Q: The target is an ASCH domain-containing protein from Actinomycetes, with this sequence: MQDLSDTPSGRELNTRKPYLRLISEGTKTVDVRVGSPGVRTIAAGQDLTFVAGTQSVRTRVKRVSEYASFEAMLDREESHAIGGSLCSSRGQLLAVIRSIFPADQERLGVLAIEIERI

The starting binder is a nanobody, numbered sequentially along its chain: QVQLVESGGGSVQPGGSLRLSCVVSGYKTKINADGWFRQVPGKGLEWVSGIDWQSREQYYADSVKGRFTISQDNAKNTVYLQMNSLKPEDTAMYYCAAAEGPFYYIDDEFYWGKGTQVTVSS

This is the structural model for those sequences.
């Protein structure tokens, strides 16, 4: 029997301070991850807390969409929703994403996690 | 340190069933999630199913929903994948993978088993 008093307070994901600010403002509404075993358990309706240093923002997952590559994801997701306002171009945004996730991790699948602040 | 050992693969006819097992050992903190991936030669890696170790909530790719069931036996540190109504397109090497740590990071530690072959053919 599951004891709800022992349930974790929710999942936490690291992000960078500029992206946390965009999430807090409601500008960044899509978080991009690779489909690692842990990320694959993120689903619509869950609470998800983003953390940067000592700051955090609580969100609710609205949608999880899967793509074969970061490029395929950028063809379908709006750059500003991902945090592209911090980047001068699609190419720069793609380069930033690939600097975060080593090239071989893209093969796990690319997940676009739509969130809203709660 | 973390070791994942798969078993239960084999050959079956279409419509048959197999149960895969993944025994997890050697973790220092806690496993957050476990899952199954599969790969057909010449194709990319495909996520199949996952389970959250805390809530025991189960997740499935659309291609296996209704046919496959993932489950967990915490006493044995084992995750199972029950595969029913198998089709030739389910033929693949099946890999168990697990994520260790207190919460998810960009650099989450995750580990793979060596895989177990499933072959579905007449």
């Amino acid at each position: 029997m599951q004891d709800l008093s022992d349930t974790p307070s929710g999942r936490e994901l690291n992000t960078r301070k500029p992206y946390l600010r965009l999430i807090s403002e409601g500008t960044k509404t899509v978080d991009v991850r690779v489909g690692s075993p842990g990320v694959r358990t993120i689903a619509a309706g869950q609470d998800l807390t983003f953390v940067a240093g000592t700051q955090s923002v609580r969100t609710r997952v609205k949608r999880v969409s899967e793509y074969a590559s970061f490029e395929a994801m950028l063809d379908r997701e709006e750059s500003h929703a991902i945090g592209g306002s911090l980047c001068s171009s699609r190419g720069q945004l793609l380069a930033v994403i690939r600097s975060i996730f080593p090239a071989d991790q893209e093969r796990l699948g690319v997940l676009a996690i739509e969130i809203e602040r709660i | 340190q973390v070791q994942l050992v798969e078993s239960g693969g084999g050959s079956v006819q279409p419509g048959g069933s197999l149960r895969l097992s993944c025994v997890v050992s050697g973790y220092k903190t806690k496993i957050n999630a476990d899952g199954w991936f599969r790969q057909v030669p010449g194709k990319g890696l495909e996520w199949v199913s996952g389970i959250d170790w805390q809530s025991r909530e189960q997740y499935y790719a659309d291609s296996v929903k209704g046919r496959f069931t993932i489950s967990q036996d915490n006493a044995k540190n084992t995750v199972y994948l029950q595969m029913n109504s198998l089709k030739p397109e389910d033929t693949a090497m099946y890999y168990c993978a697990a994520a260790e740590g207190p919460f998810y990071y960009i650099d989450d530690e995750f580990y793979w088993g060596k895989g177990t072959q499933v072959t579905v053919s007449s």

A: All structures and binding changes discussed here are computed predictions, and none is confirmed by measurement.

Q: What happens with Y59F/D108L, in the binder's CDR2 and CDR3?

A: The pair is predicted to weaken binding. Binder Y59 hydrogen-bonds to target Q46 and the backbone of T41. Phenylalanine still rests against T41 but lacks the hydroxyl and loses those bonds, which probably outweighs L108's new contact with target P102.

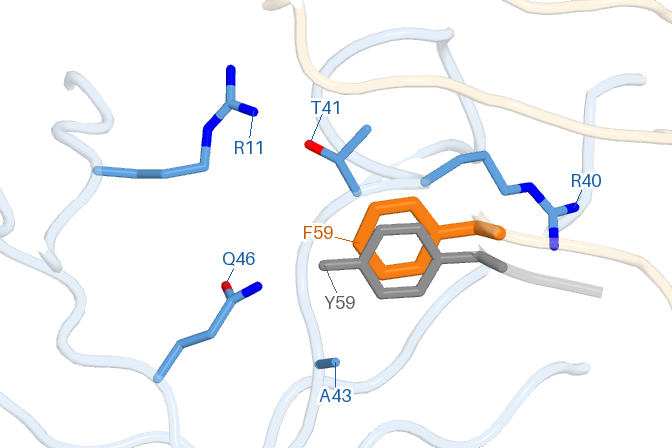
Y59F near target T41 and Q46, with the old side chain gray, the new one orange and target residues blue. The close-ups each come from a single predicted structure, whose polar contacts are dashed; the text counts only contacts that most of the models share.

Q: How about A99T/F110K, both in CDR3?

A: This candidate is predicted to bind far worse. Originally, A99 grazes target P37 and G38, while F110 lies against S36, P37, Q105 and L108. The variant has no reliable pose, though a charged lysine plausibly suits that partly nonpolar patch poorly.

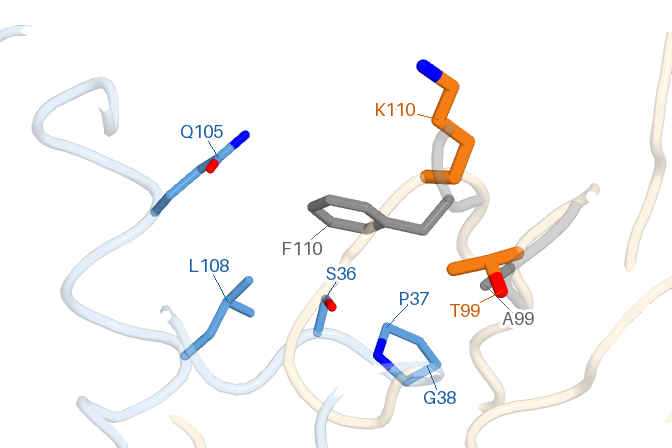
A99T/F110K laid onto the earlier pose, near target P37, G38 and L108.

Q: And A99F/F103N, in the same loop?

A: Binding is predicted to weaken greatly, and the binder cannot be placed with confidence. Phenylalanine may crowd target P37 and G38, while asparagine removes the ring that meets target E12. Either could be responsible.

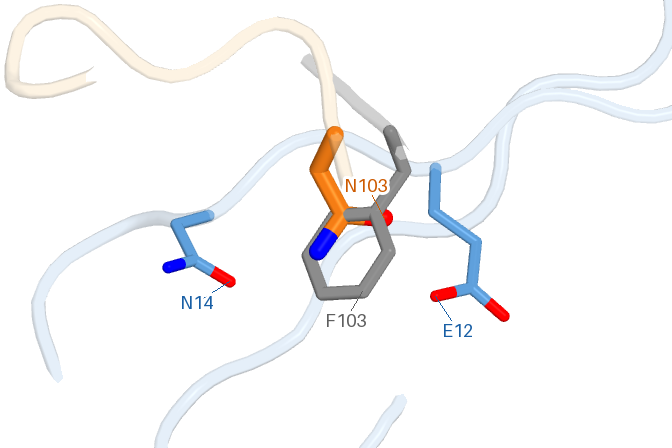
F103N beside target E12 and N14.

Q: What does Y59H/A97V do?

A: It is predicted to weaken binding sharply. Histidine may not reach the tyrosine's hydrogen-bond partners, and valine adds bulk where A97, at the base of CDR3, skims target P37. Without a dependable pose, these remain guesses.

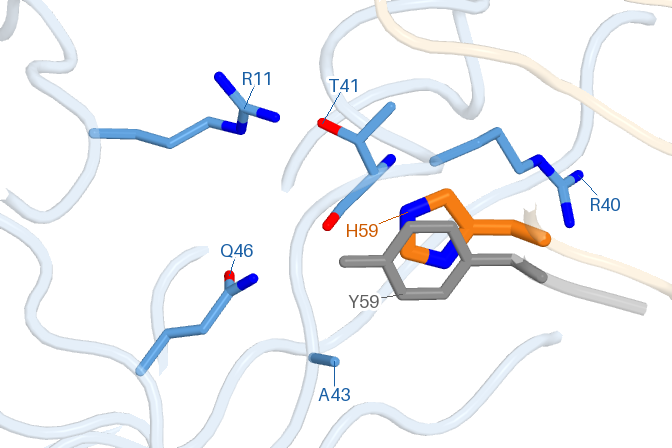
Y59H near target R40, T41 and Q46.

Q: What about Y59M/A97L at those same positions?

A: This too is predicted to bind far worse, with no trustworthy structure. Methionine offers no hydroxyl to target T41 or Q46, and leucine is bulkier still beside P37. The starting design remains the running best.

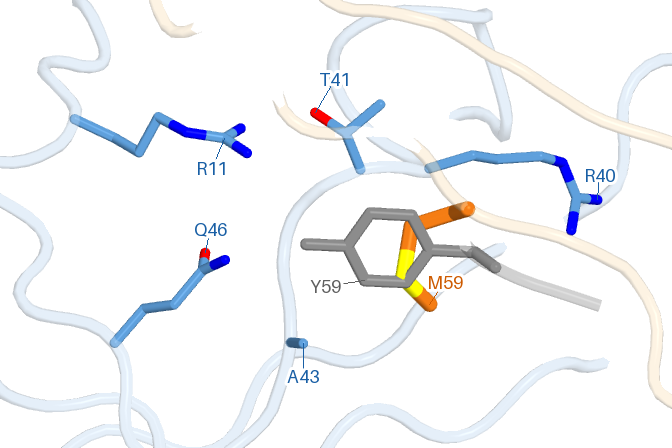
Y59M near target T41, A43 and Q46.

Q: How does A99D/F110I fare?

A: It is predicted to bind far better and becomes the running best, so both swaps carry forward. D99 sits against target P37 and hydrogen-bonds to the backbone of G38. These residues begin a helix, where exposed backbone NH groups commonly welcome a carboxylate. I110 keeps the contacts with target S36 and P37 but gives up Q105 and L108. The new hydrogen bond is an attractive explanation, although neither swap is tested alone.

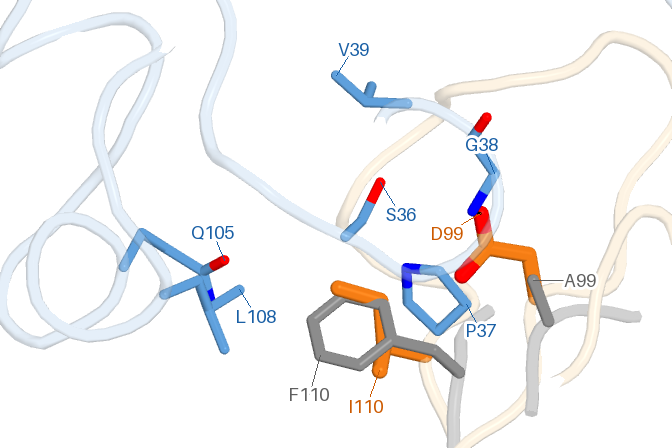
A99D/F110I with target S36, P37, G38 and L108.

Q: From there, what comes of Q54T/I110L?

A: Weaker binding is predicted. CDR2 position 54 has no persistent target contact with either side chain. L110 keeps target P37 but loses S36, and the binder shifts, suggesting that isoleucine's branching fits this spot better.

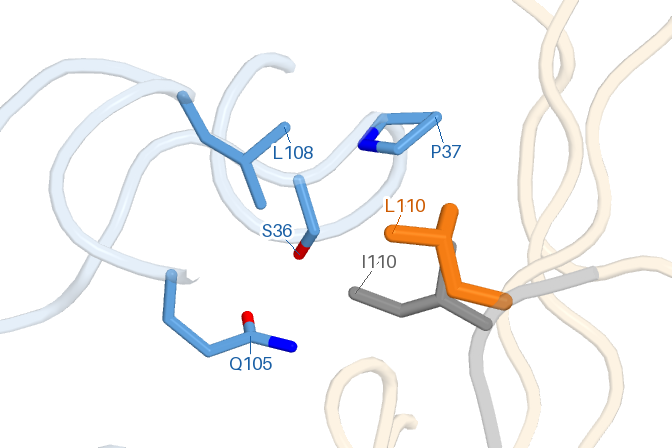
I110L beside target S36 and P37.

Q: And D99Y/D107Y, within CDR3?

A: That pair is predicted to weaken binding severely, leaving the pose uncertain. D107 only brushes target Q105, so the likelier cost is replacing D99, the partner of target G38, with a large ring.

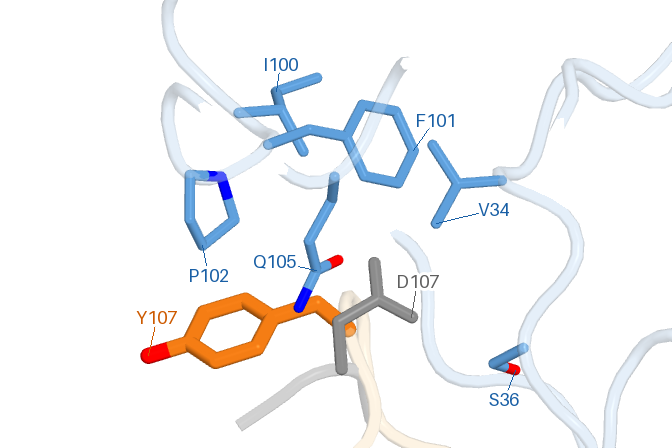
D107Y near target S36, P102 and Q105.

Q: What is the outcome for Y59H/D99K?

A: The candidate is predicted to bind much worse. No convincing complex emerges, but both swaps replace residues that hydrogen-bond to the target's backbone. Lysine also brings positive charge to the start of a helix, where negative charge is usually favored.

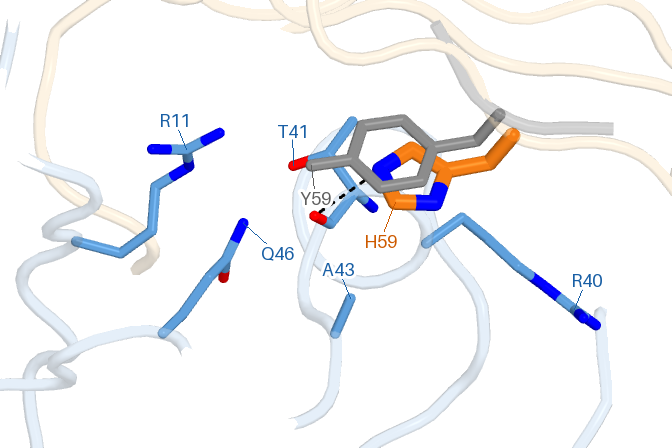
Y59H alongside target T41 and Q46.

Q: How does CDR3 respond to Y105F/I106M?

A: The swaps are predicted to weaken binding. M106 reaches target R33, I100 and F101, where I106 has no lasting contact, and position 105 touches the target only lightly before and after. However, binder framework residue L45 loses its contact with target R107, so the local gain may come at a cost elsewhere.

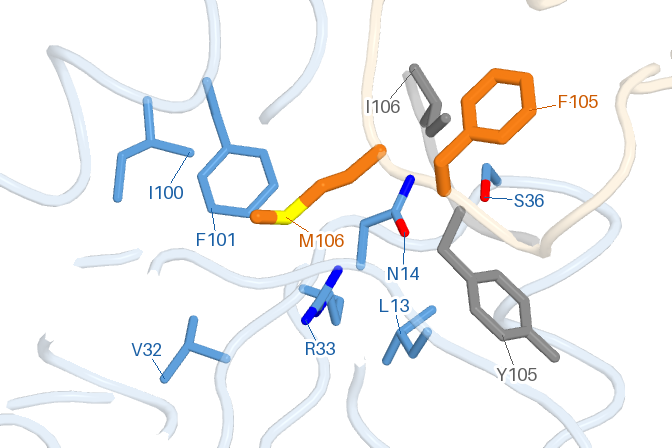
Y105F/I106M among target N14, R33, I100 and F101.

Q: What about Q54S/Y104G?

A: This one is predicted to bind worse. Position 54 still makes no steady contact, and CDR3 position 104 only skims the target around L13 and N14 either way. Binder L45 again loses target R107. Glycine may loosen the loop, but the local contacts explain little.

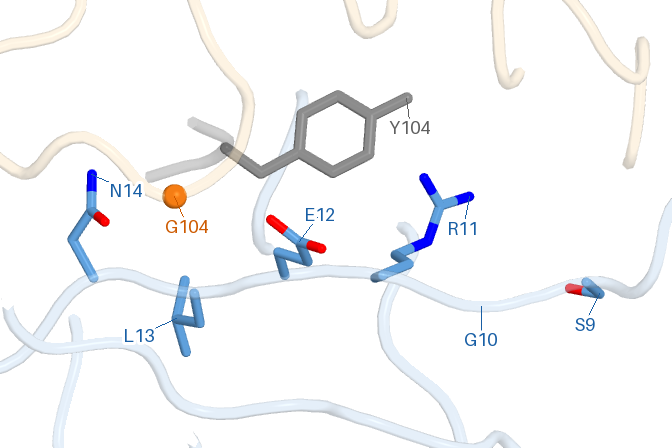
Y104G near target E12, L13 and N14.

Q: What follows from E57R/F103I, in CDR2 and CDR3?

A: The pair is predicted to strengthen binding, and both swaps join the running best. F103 lies against target E12, N14 and V51, whereas I103 nestles against L13 and G38 and uses its backbone to hydrogen-bond with N14, including a backbone-to-backbone link. Isoleucine favors an extended backbone, which may help it pair with this target strand. Elsewhere, binder F37 gains target L108, and binder I106 gains target P102. Position 57 only grazes target Q46 before and after, so I103 looks the likelier contributor, though it is not isolated.

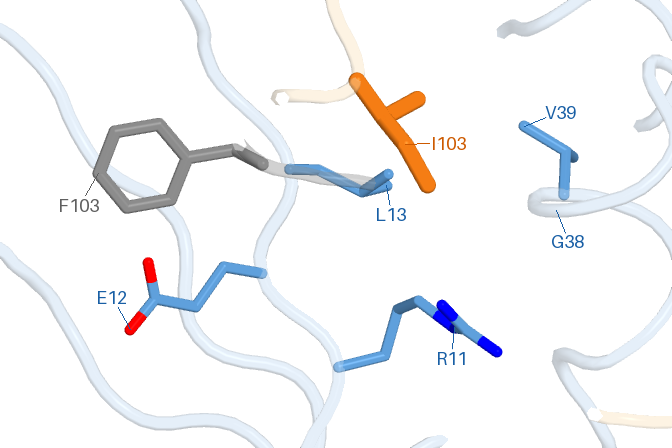
F103I near target E12, L13 and G38, with the old binder laid onto the new pose.

Q: And A33L/Y105I, in CDR1 and CDR3?

A: Binding is predicted to be far worse. In the running best, Y105 now hydrogen-bonds to target T15 and fits against T15, R33, I100 and F101, while A33 meets target P37. The variant cannot be reliably positioned, but isoleucine lacks both ring and hydroxyl, and leucine may crowd the proline.

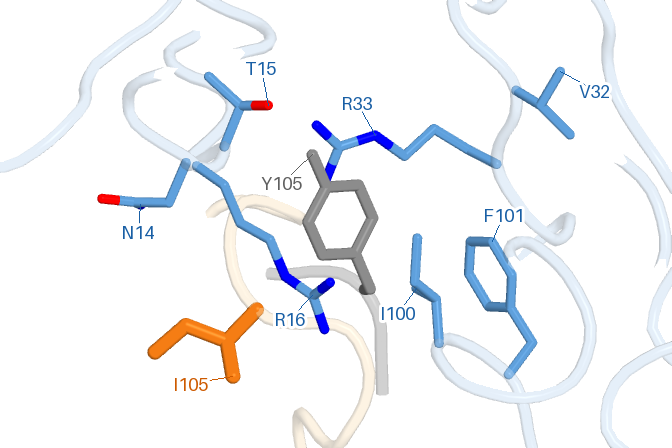
Y105I laid onto the earlier pose, among target T15, R33, I100 and F101.

Q: What does R57K/I106A change?

A: Predicted binding stays about the same, and the running best stands. K57 brushes target Q46 as arginine does. A106 gives up target P102 and just reaches Q105, suggesting that the P102 contact matters little.

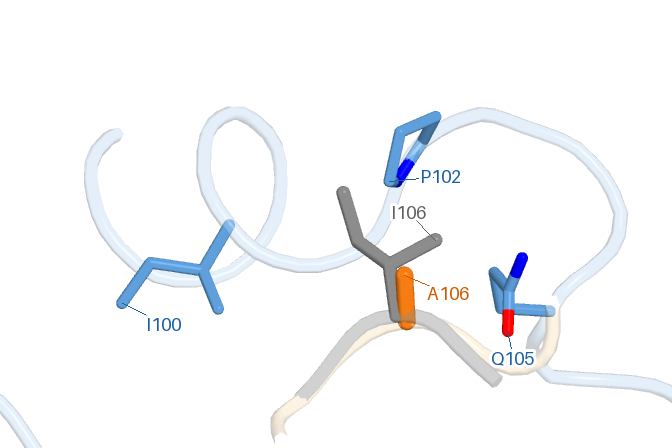
I106A near target P102 and Q105.

Q: How about Y59S/A97Y?

A: It is predicted to weaken binding greatly, with no credible pose. Serine is probably too short to bridge target T41 and Q46, and tyrosine at 97 may be too large beside target P37.

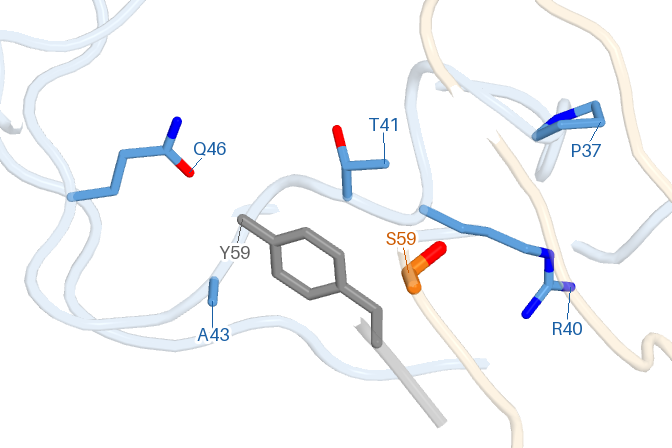
Y59S near target P37, T41 and Q46.

Q: What happens with A97I/Y105F?

A: The candidate is predicted to bind worse. I97 gains contact with target P37 and L108, but F105 loses the bond to target T15 and the surrounding packing, merely grazing N14. The binder shifts, so that its F37, Q39 and D99 gain contacts with target P37, R107 and S36, respectively. Meanwhile Y59 loses its hydrogen bonds and I103 loses a bond to target N14. The new contacts apparently fail to repay these losses.

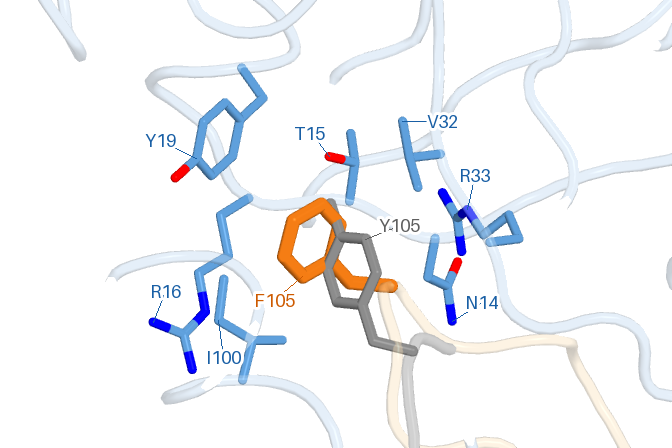
Y105F beside target N14, T15 and R33.

Q: And R57K/Y59G, both in CDR2?

A: Together they are predicted to weaken binding. K57 settles against target Q46, but G59 loses the tyrosine's hold on T41 and Q46, and binder I103 loses a hydrogen bond to target N14. Since R57K also appears in a candidate with little predicted change, the missing tyrosine is the likelier cause.

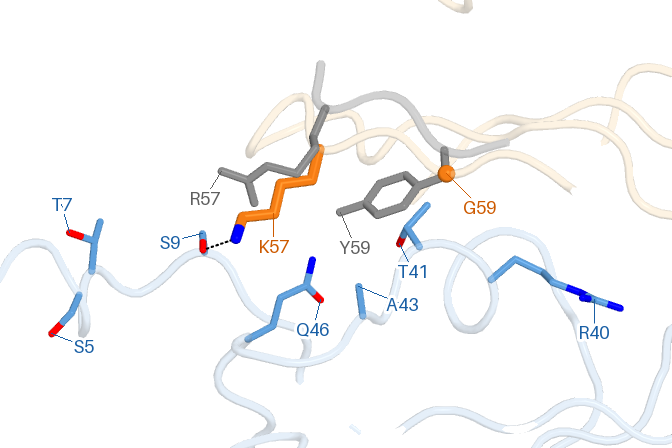
R57K/Y59G near target T41 and Q46.

Q: What comes of P102Y/I103V in the binder's CDR3?

A: Worse binding is predicted. Binder P102 only skims target N14, whereas Y102 makes a backbone-to-backbone bond with target E12. But the pose moves, and V103 loses isoleucine's packing and its bonds to N14. Binder Y104 also loses its packing against N14, and Y105 against target R33 and F101. Removing the rigid proline or shortening residue 103 could each unseat the loop.

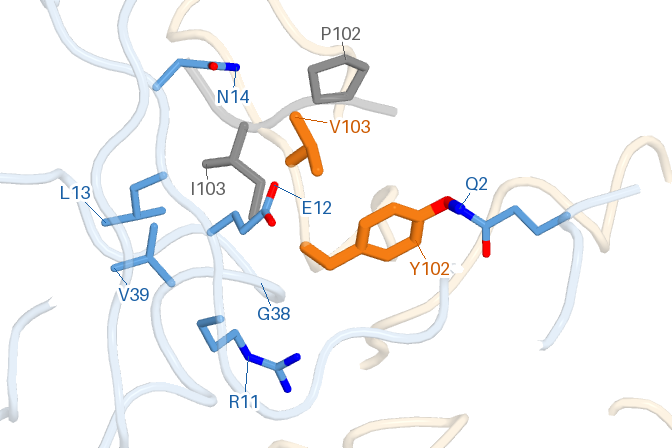
P102Y/I103V with target E12, L13, N14 and G38.

Q: How does A97S/D107N fare?

A: It is predicted to leave binding essentially unchanged and is not carried forward. Serine, small like alanine, lightly touches target P37, and position 107 has no stable contact either way. Binder Y105 gains target Y19 while I110 loses target P37, changes that may offset each other.

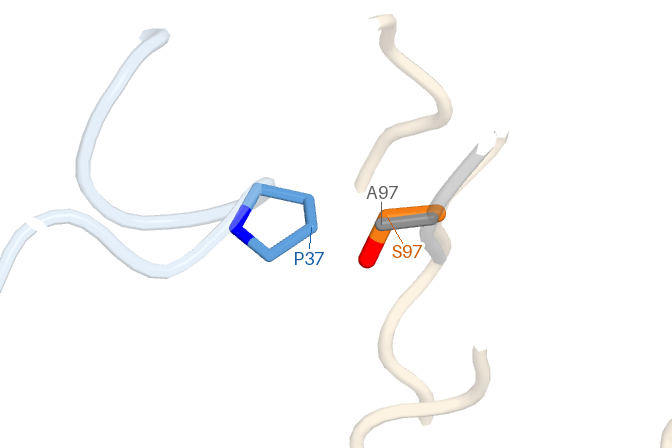
A97S beside target P37.

Q: Which design is best overall?

A: The one carrying E57R/A99D/F103I/F110I, which is predicted to bind far better than the start and has a confidently modelled interface. Its sequence is: QVQLVESGGGSVQPGGSLRLSCVVSGYKTKINADGWFRQVPGKGLEWVSGIDWQSRRQYYADSVKGRFTISQDNAKNTVYLQMNSLKPEDTAMYYCAADEGPIYYIDDEIYWGKGTQVTVSS

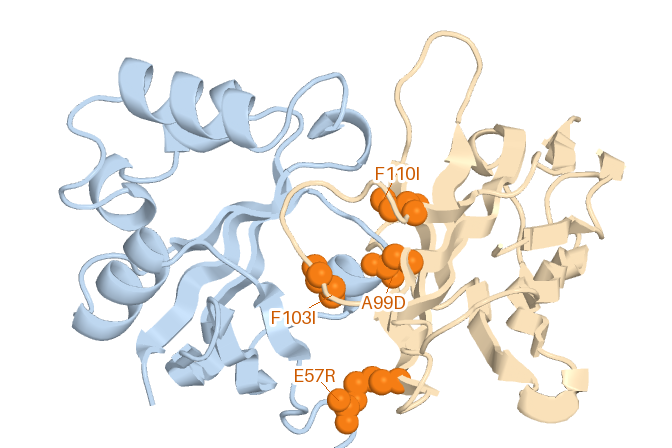
The whole final complex, with the target pale blue, the binder pale orange and side chains that differ from the start as orange spheres.

Q: What does this target want from a binder?

A: The predictions favor hydrogen bonds to its backbone, supported by close-fitting side chains. Around target S36 to G38, that means aspartate at binder position 99 and isoleucine at 110. Along target L13 and N14, it means isoleucine at 103. Tyrosine is favored at 59, facing target T41 and Q46, and at 105, facing T15, R33, I100 and F101, probably because both sites use ring and hydroxyl alike. Binder D52 forms a salt bridge with target R11, and framework residues F37, L45, W47 and W112 cover target R40, R107 and L108, though no swap tests these.

Binder positions 57, 106 and 107 appear to tolerate some change. The predictions argue against bulk at 33 or 97, an aromatic ring or lysine at 99, lysine at 110, and replacing the tyrosine at 59 or 105. Because the swaps come in pairs, each preference is an inference, but added contacts repeatedly fail to improve predicted binding when established hydrogen bonds are lost.